User: The patch I want an antibody to cover mixes lysines, an aspartate, exposed backbone and a few greasy side chains. A binder has to answer the charges and still bury hydrophobic surface. The target is a bacterial OmpA family protein, and I'm starting from an antibody Fv.
Target sequence: MKKVNTSAKNIFFVTGSAKLQPKSFKALNEVAAILKEDANLKLDIEGHTDNTGTDKINVPLSQNRAKSVFDYLVNKGGIDAGRLSSEGYGSSKPVADNKTAKGRGLNRRVEMKLKYY
Starting design, VH and VL: VH: QVQLQQPGAELVKPGASVKVSCKASGYDIDEFQMYWVKQRPGQGLEWIGRINGFTLDTNYNQKFKGKATLTVDKSSSTAYMQLSSLTSEDSAVYYCAIIIYYGGGMETYWGQGTSVTVSS VL: DIVMTQSQKFMSTSVGDRVSVTCKASQNIRDFLAWYQQKPGQSPKALIYSATSRASGVPDRFTGSGSGTDFTLTISNVQSEDLAEYFCQQNFNAPYTFGAGTKLELK

Here is the predicted structure of the unmutated complex.
């Protein structure tokens, strides 16, 4: 739980894109290792944006970002697809103030939630 | 663009081992999982296992544990499957394959298959 | 292990007909289901992935449907080149098991 939440903070995308930046790969490999260590874990992957732009843009972008993480964990991480889910929430679930640049940066994130079967 | 090259045939004796190669081109072998599939006439397709070209971790169908050993040589971009203690039940066509997930889709690439014949 | 059941081993049809090949999973696999075509002496060729999505270059007459446990490959306007064996495969959890196959024959 704690290690997965810490690793999730190190997931970065190309601006306006679902393409993962290479600096994210170490964190993703750590998540894959956690899932490999405990075969009873599932992972829910949630994409989030800040409030700049519309839901028409933000919901698909956040979904595609969550899917990029999913694809990496399957393709390179070797995790069974059945252990993973991905969902995008656009800007609907802020964790910080969207009125500040710092708050918007915190809202642009991927969350990873462990659960058992 | 992605190609998987396998030898066409291997003739081997019972009790021996054989190492089937699968040479990858058009992608980095450490980016995706390499899958292996067995096909006997009348038996359909059986998934043998996979190897992660990056971590070298393997996952085997329980039926093939102890029979098949999967390895990767990153420097030659070649995956290998070794079959040990061969019997007539091991006579089959063996395929290597990769499955790539991206966006809302996936792509699959298959080798042409290696016909392994176990004969005394 | 997830068992994939194709209840029909053989199906006879005629050019121009519509035929449906079924596949049942022993547990919910969501949409992690692929359909393959295999002709004698050839490797399997992917037709459908994610239960409903056609692979690149596959004719429109091939459609996939279903989710969960019940899946169908439908071939409309059957052509003579569609003589082949058709397999489903789940890619939900390892081992990634196949159905036993359905051979399509022309009358």
């Amino acid at each position: 739980m704690k290690k997965v939440n810490t690793s999730a903070k190190n997931i970065f995308f190309v601006t306006g894109s679902a393409k993962l930046q290479p600096k994210s790969f170490k964190a993703l490999n750590e998540v894959a290792a956690i899932l490999k260590e405990d075969a009873n874990l599932k992972l829910d992957i949630e994409g989030h944006t800040d409030n700049t732009g519309t839901d028409k843009i933000n919901v698909p972008l956040s979904q595609n970002r969550a899917k990029s993480v999913f694809d990496y964990l399957v393709n390179k991480g070797g995790i069974d697809a059945g252990r993973l889910s991905s969902e995008g929430y656009g800007s609907s679930k802020p964790v910080a103030d969207n009125k500040t640049a710092k708050g918007r940066g915190l809202n642009r994130r991927v969350e990873m939630k462990l659960k058992y079967y | 663009q992605v190609q998987l090259q396998q030898p066409g045939a291997e003739l081997v004796k019972p009790g021996a081992s054989v190492k089937v190669s699968c040479k990858a081109s058009g992608y980095d072998i450490d980016e995706f999982q390499m899958y292996w599939v067995k096909q006997r006439p009348g038996q359909g397709l059986e998934w043998i296992g996979r190897i992660n070209g990056f971590t070298l971790d393997t996952n085997y169908n329980q039926k093939f544990k102890g029979k098949a050993t999967l390895t990767v040589d990153k420097s030659s971009s070649t995956a290998y499957m070794q079959l040990s203690s061969l019997t007539s039940e091991d006579s089959a066509v063996y395929y290597c394959a990769i499955i790539i997930y991206y966006g809302g889709g996936m792509e699959t690439y298959w080798g042409q298959g290696t016909s392994v014949t176990v004969s005394s | 292990d997830i068992v994939m059941t194709q209840s029909q081993k053989f199906m006879s049809t005629s050019v121009g007909d519509r035929v449906s090949v079924t596949c049942k999973a022993s547990q919910n696999i969501r949409d992690f289901l692929a359909w393959y075509q295999q002709k004698p002496g050839q490797s399997p060729k992917a037709l459908i992935y994610s239960a409903t999505s056609r692979a690149s270059g596959v004719p429109d007459r091939f459609t996939g449907s279903g989710s969960g446990t019940d899946f169908t490959l439908t071939i409309s306007n059957v052509q003579s080149e569609d003589l082949a064996e058709y397999f489903c495969q789940q890619n939900f959890n390892a081992p990634y098991t196949f159905g036993a196959g359905t051979k399509l024959e022309l009358k």
What holds the starting design in place?

Expert: Residues are numbered sequentially along each chain. In VH, Glu31 and Asp57 form salt bridges with target Lys76 and Lys36, Arg50 pairs with target Asp80, and Phe54 lies against Lys76. In VL, Phe32 covers target Phe70 and Ala81, while Arg30 hydrogen-bonds to target backbone. Everything said here about structure or binding is the output of a structure prediction model, and none of it has been measured in a laboratory.

User: Take D30N in CDR-H1 of VH together with R30K in CDR-L1 of VL. Is that pair a gain-of-affinity substitution?

Expert: No, it is predicted to reduce affinity, so the starting design stays the best so far. VL Arg30 hydrogen-bonds through its side chain to the backbone of target Ala81 and Leu84; Lys30 keeps only a marginal contact with Leu84. Lysine has the same charge but fewer groups for hydrogen bonding, which may explain the loss. VH residue 30 makes only slight contact with target Lys76 either way. The substitutions came together, so neither can be blamed alone.

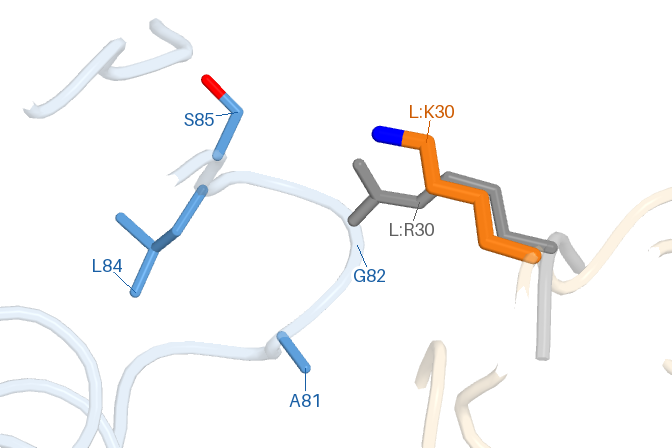
VL R30K near target Ala81, Gly82, Leu84 and Ser85, with the old side chain gray, the new one orange and the target blue. In every panel, a dashed line is a polar contact in that particular model; the text follows the consensus of the predictions, so the two can differ.

User: Now two positions in CDR-H2 of VH, R50L and N52L. If I introduce both, does binding go down?

Expert: No, it is predicted to hold steady, and the pair is not carried forward. Arg50 had a salt bridge with target Asp80 and a hydrogen bond to the backbone of Gly78; Leu50 has no lasting contact. Asn52 gave up a hydrogen bond to the backbone of Lys76, but Leu52 rests on Gly78. VH Gln33 also shifts its hydrogen bond from the backbone of Asn75 to that of Val74. New hydrophobic contact may offset the lost polar ones, though the pair can't show how much each change contributes.

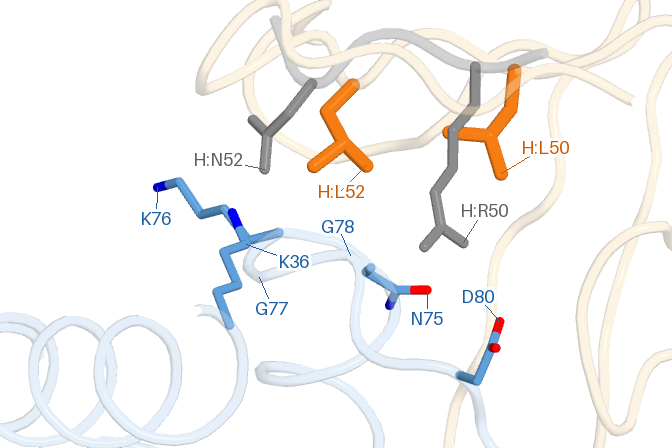
VH R50L and N52L near target Lys36, Asn75, Lys76, Gly77, Gly78 and Asp80.

User: Does Q33L in CDR-H1 with F54Q in CDR-H2, both in VH, give better affinity than the best design so far?

Expert: No, much poorer affinity is predicted, and the best design stays as it was. Gln33 hydrogen-bonds to the backbone of target Asn75 and touches Gly78, while Phe54 covers Lys76. With both replaced, the model finds no dependable placement, so the new contacts can't be read. One plausible reason is that the pair puts a greasy side chain where a polar one was bonding, and a polar one where an aromatic ring was. Which swap matters more stays open.

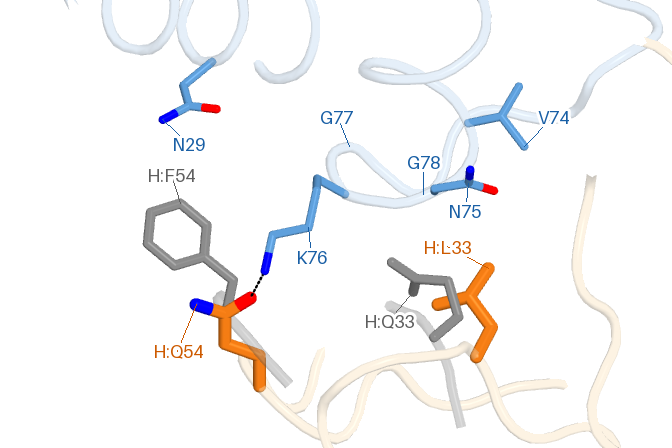
VH Q33L and F54Q near target Asn29, Val74, Asn75, Lys76, Gly77 and Gly78.

User: Following F54I in CDR-H2 and I99P in CDR-H3, both in VH, how does the binder compare with the best design so far?

Expert: It is predicted to bind worse, so neither substitution is kept. Ile54 still lies against target Lys76, as Phe54 did. Pro99 loses the slight contact Ile99 had with Asn75, and two neighbors let go as well: Phe32 from Asn75 and Gln33 from Gly78. Proline's rigidity may disturb the loop, but F54I came with it, so the cause isn't settled.

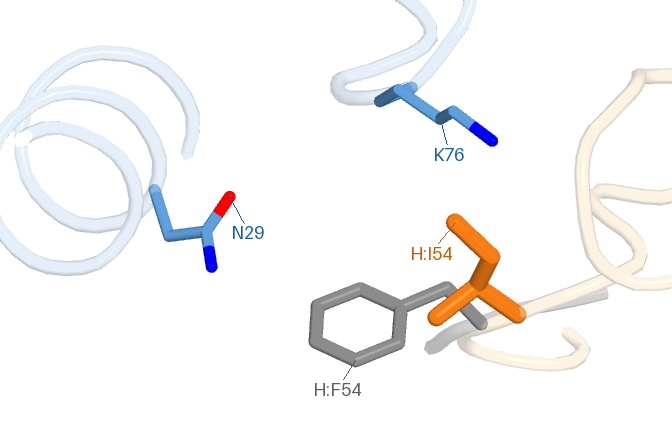
VH F54I near target Asn29 and Lys76.

User: Next, I100V and Y101F, neighbors in CDR-H3 of VH. Is this pair a gain-of-affinity substitution?

Expert: Yes, affinity is predicted to improve, and the pair becomes the best design so far. The listed contacts hardly change: residue 100 stays at the edge of target Asn75, while residue 101 still covers Val74 and keeps its backbone hydrogen bond to Asn75. The contacts therefore don't explain the gain. Removing tyrosine's polar hydroxyl beside a valine might help, but I100V could contribute too.

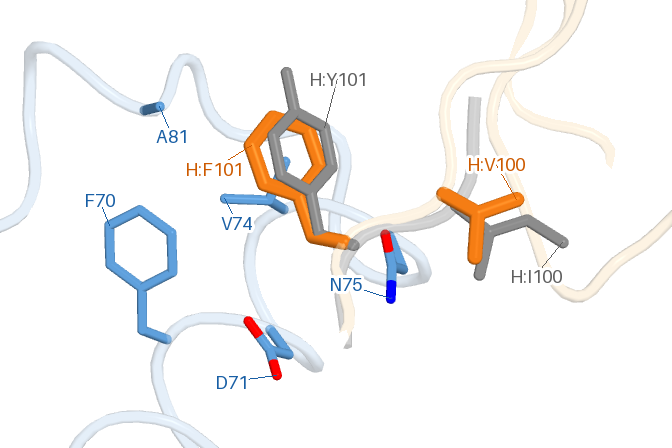
VH I100V and Y101F near target Phe70, Asp71, Val74, Asn75 and Ala81.

User: G103I is a single change in CDR-H3 of VH. If I introduce it, does binding go down?

Expert: Yes, it is predicted to drop sharply, and the design is dropped. Gly103 makes a backbone hydrogen bond to target Asp71. With Ile103 the model no longer docks the binder dependably. The likely reason is size: glycine has no side chain, and isoleucine adds a bulky one where the backbone sits close to the target. Since nothing else changed, this result belongs to position 103.

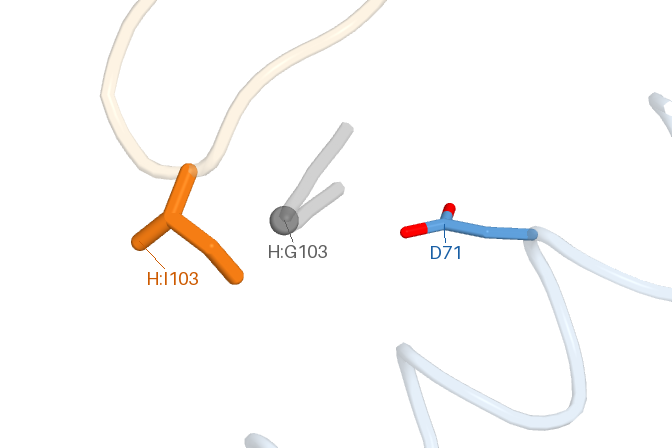
VH G103I laid onto the earlier design's pose, near target Asp71.

User: Does T55N in CDR-H2 of VH, with A94T in CDR-L3 of VL, give better affinity than the best design so far?

Expert: No, poorer affinity is predicted, and the best design is unchanged. VL residue 94 keeps its backbone hydrogen bond to target Asp80, and Thr94 adds one from its side chain. However, VL Tyr96 no longer lies against Asp80, which may cost more than the new bond returns. VH residue 55 stays at the fringe of Lys36 in both designs. The pair doesn't say which substitution does the harm.

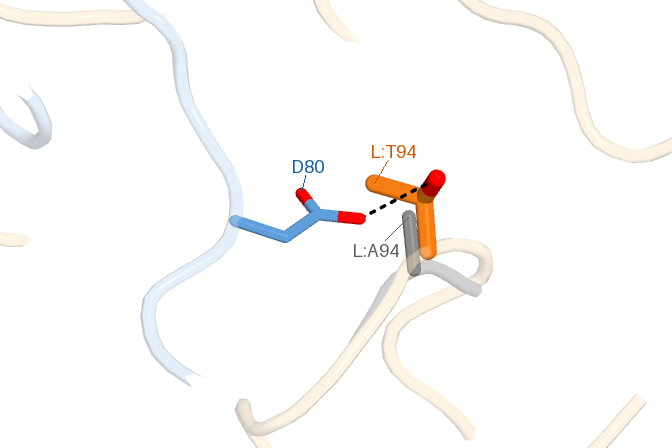
VL A94T near target Asp80.

User: Following N52V alone, in CDR-H2 of VH, how does the binder compare with the best design so far?

Expert: It is predicted to bind better, and Val52 is carried forward. Asn52 hydrogen-bonded to the backbone of target Lys76; Val52 instead lies against that lysine. Gln33 moves its hydrogen bond from the backbone of Asn75 to that of Val74, and Gly104 gains a backbone hydrogen bond to Asp71. Against that, Asp30 loses a salt bridge with Lys76 and Gln33 loses its contact with Gly78. A small hydrophobic side chain seems to suit this spot, perhaps by covering the carbon chain of the lysine.

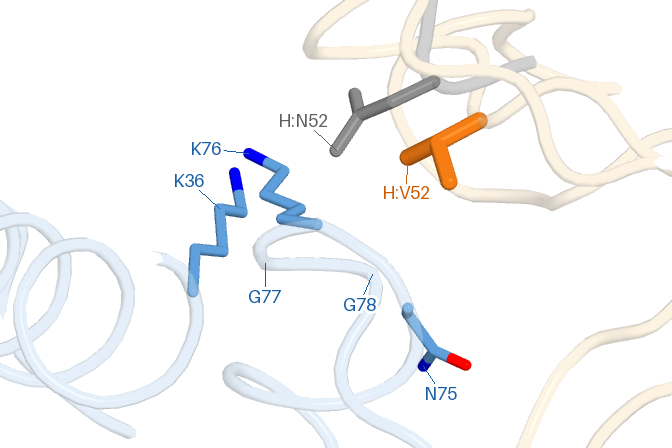
VH N52V near target Lys36, Asn75, Lys76, Gly77 and Gly78.

User: Is F54N in CDR-H2 of VH, paired with R30F in CDR-L1 of VL, a gain-of-affinity substitution?

Expert: No, it is predicted to reduce affinity severely, so the best design stands. Phe54 covers target Lys76, and VL Arg30 bonds to the backbone of Ala81 and Leu84. After the swap the model has no reliable docking to offer. Asn54 lacks the aromatic surface and Phe30 can't hydrogen-bond through its side chain, so either could be responsible.

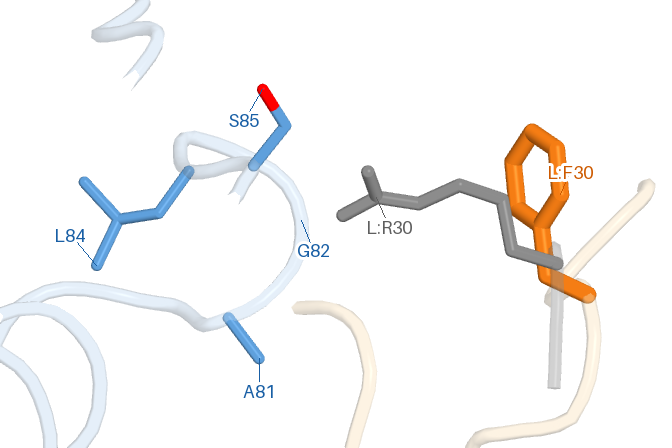
VL R30F near target Ala81, Gly82, Leu84 and Ser85.

User: If I introduce F54Y and T55N, side by side in CDR-H2 of VH, does binding go down?

Expert: No, it is predicted to hold steady, and the pair is not adopted. Tyr54 lies against target Lys76 just as Phe54 did. Asn55 turns a slight contact into a side-chain hydrogen bond to the backbone of Lys76, while Gly104 loses its backbone hydrogen bond to Asp71. One bond gained and one lost would fit an even result.

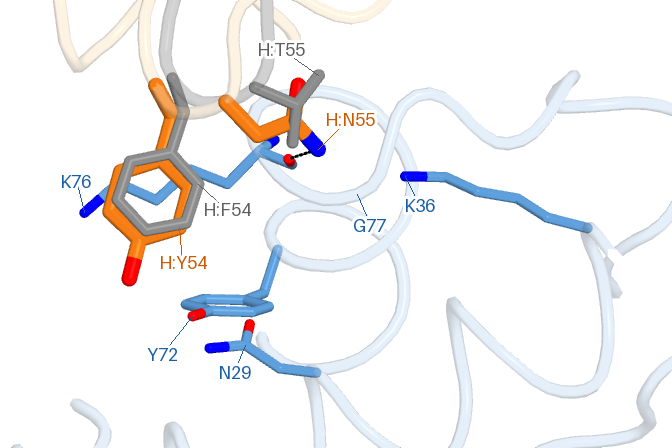
VH F54Y and T55N near target Asn29, Lys36, Tyr72, Lys76 and Gly77.

User: Does D30T in CDR-H1 with T55N in CDR-H2, both in VH, give better affinity than the best design so far?

Expert: No, about equal affinity is predicted, and the best design remains in place. Residue 30 only grazes target Lys76, whether aspartate or threonine. Asn55 makes slight contact with Lys36, Lys76 and Gly77, and Gly104 again loses its bond to Asp71. Both positions lie at the margin of the interface, which may be why the pair matters so little.

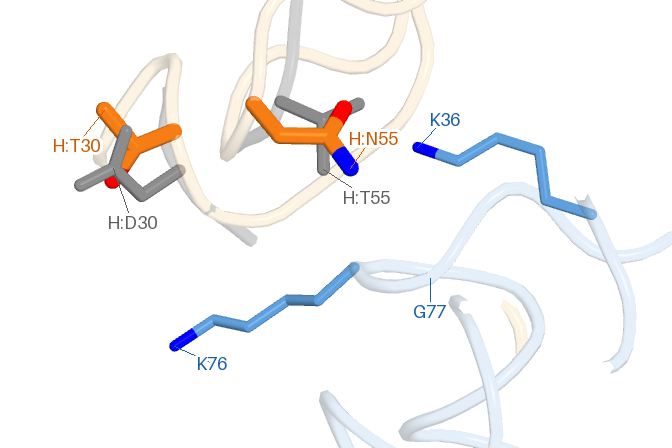
VH D30T and T55N near target Lys36, Lys76 and Gly77.

User: Following D57M in CDR-H2 of VH and A94Y in CDR-L3 of VL, how does the binder compare with the best design so far?

Expert: It is predicted to bind far worse, and both substitutions are discarded. Asp57 forms a salt bridge with target Lys36, and VL Ala94 makes a backbone hydrogen bond to Asp80. The model can't place the altered binder with any confidence. Methionine has no charge to offer the lysine, and tyrosine is much larger than alanine; the pair leaves open which does the damage.

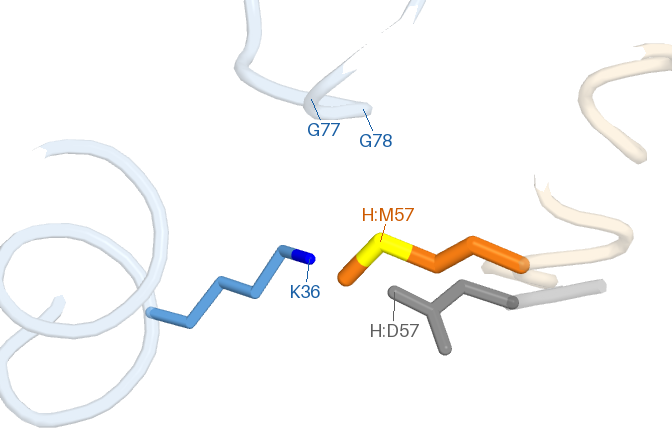
VH D57M near target Lys36, Gly77 and Gly78.

User: Is F54Y by itself, in CDR-H2 of VH, a gain-of-affinity substitution?

Expert: No, affinity is predicted to be unchanged, so Phe54 stays. Both rings lie against target Lys76. The shared aromatic surface probably does the work, with the added hydroxyl making little difference.

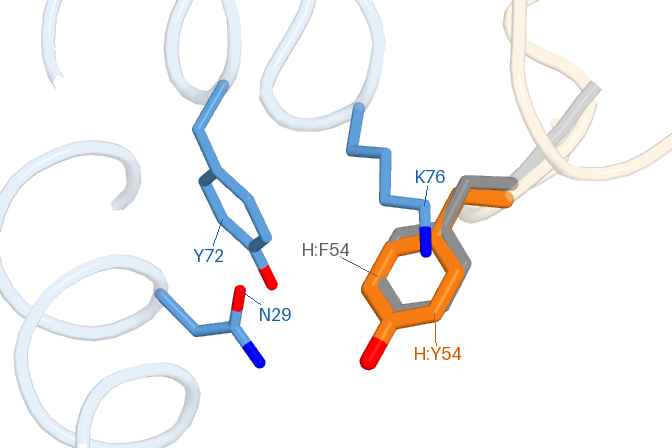
VH F54Y near target Asn29, Tyr72 and Lys76.

User: If I introduce D30T in CDR-H1 of VH with A94T in CDR-L3 of VL, does binding go down?

Expert: No, it is predicted to go up, and this pair becomes the best design so far. VL Thr94 keeps the backbone hydrogen bond to target Asp80, adds a side-chain one and lies against the same residue, while Tyr96 gives up its own hydrogen bond there. VH residue 30 still only grazes Lys76. The contacts point toward Thr94, whose small polar side chain can bond to the aspartate. Still, A94T came with a loss beside T55N, before Val52 was present, so its benefit may depend on context.

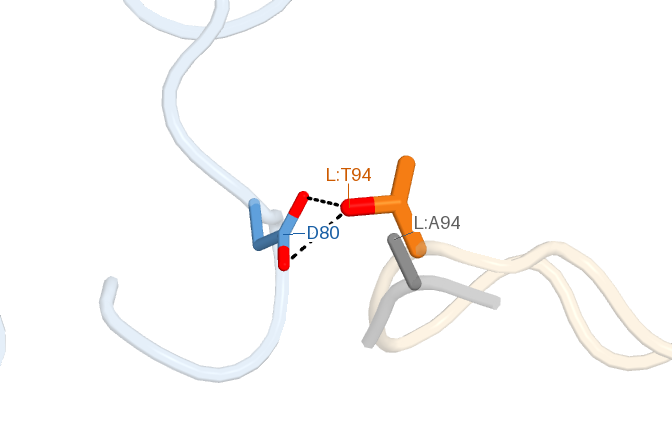
VL A94T near target Asp80.

User: Does I99L with Y102I, both in CDR-H3 of VH, give better affinity than the best design so far?

Expert: No, about equal affinity is predicted, and the pair is not kept. Residue 99 stays at the edge of target Asn75 and residue 102 at the edge of Asp71, before and after. With so little contact at either position, a small effect is unsurprising.

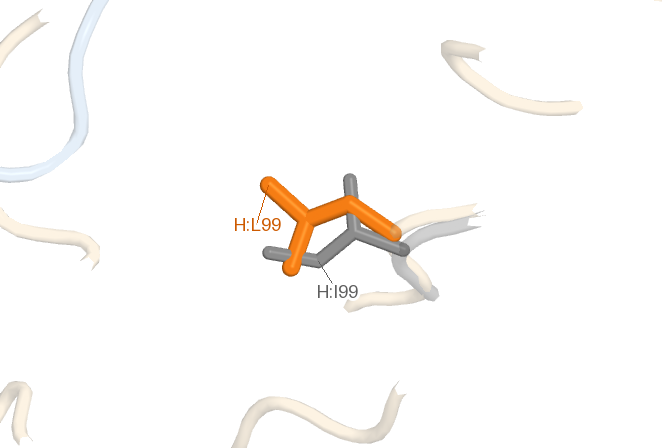
VH I99L, with no target residue close enough to be drawn.

User: Following F54Y in CDR-H2 of VH and N93S in CDR-L3 of VL, how does the binder compare with the best design so far?

Expert: It is predicted to bind comparably, so the best design is kept. Tyr54 again covers target Lys76, and VL Ser93 still touches Asp80 as Asn93 did. Phe92 loses a backbone hydrogen bond to Ala81 and Thr94 no longer lies against Asp80, yet the prediction doesn't register a cost, and the contacts don't say why.

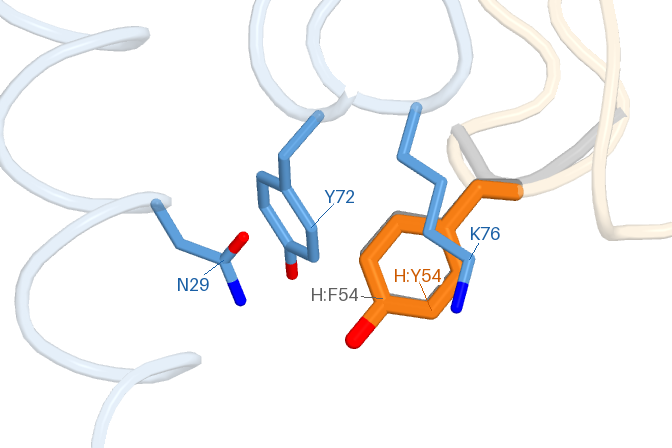
VH F54Y near target Asn29, Tyr72 and Lys76.

User: So which design comes out on top, and what does this target want from a binder?

Expert: The overall best carries D30T, N52V, I100V and Y101F in VH and A94T in VL, and is predicted to bind far better than the starting design.
Final design, VH and VL: VH: QVQLQQPGAELVKPGASVKVSCKASGYDITEFQMYWVKQRPGQGLEWIGRIVGFTLDTNYNQKFKGKATLTVDKSSSTAYMQLSSLTSEDSAVYYCAIIVFYGGGMETYWGQGTSVTVSS VL: DIVMTQSQKFMSTSVGDRVSVTCKASQNIRDFLAWYQQKPGQSPKALIYSATSRASGVPDRFTGSGSGTDFTLTISNVQSEDLAEYFCQQNFNTPYTFGAGTKLELK

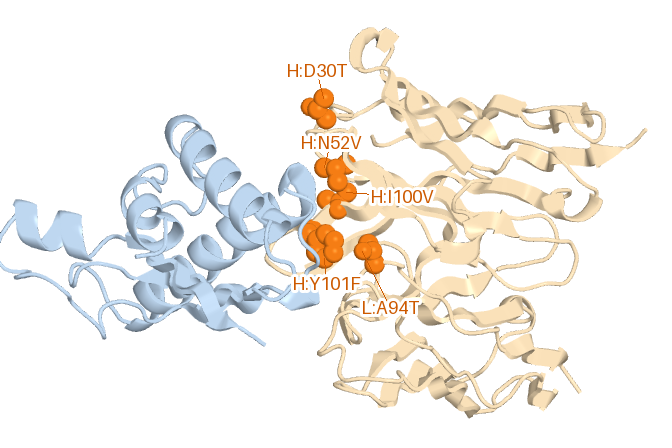
The whole final complex, with the target pale blue, the binder pale orange and the side chains that differ from the start as orange spheres.

The predictions favor matching each part of the patch with its own chemistry. Around target Lys76, VH position 54 wants an aromatic ring: Phe and Tyr do equally well, while Ile, Gln and Asn appear only in losing pairs. Position 52 favors small, hydrophobic Val over Asn, the clearest single gain. Acids suit the lysines, with Glu31 facing Lys76 and Asp57 facing Lys36, though Glu31 was never varied and D57M failed only alongside another change.

In CDR-H3, keep Gly103, since bulk there is ruinous in the model, and keep an aromatic residue at 101, where Phe arrived with a gain shared with I100V. Gln33 is worth keeping for its side-chain bond to target backbone, although Q33L was tested only in a pair.

In VL, Arg30 looks valuable for reaching target backbone, as both Lys and Phe there came with losses. Position 94, beside Asp80, seems to want something small and polar such as Thr, with a mixed record, and Tyr is a risk. VH positions 30 and 55 look more forgiving, so they are poor places to expect large gains.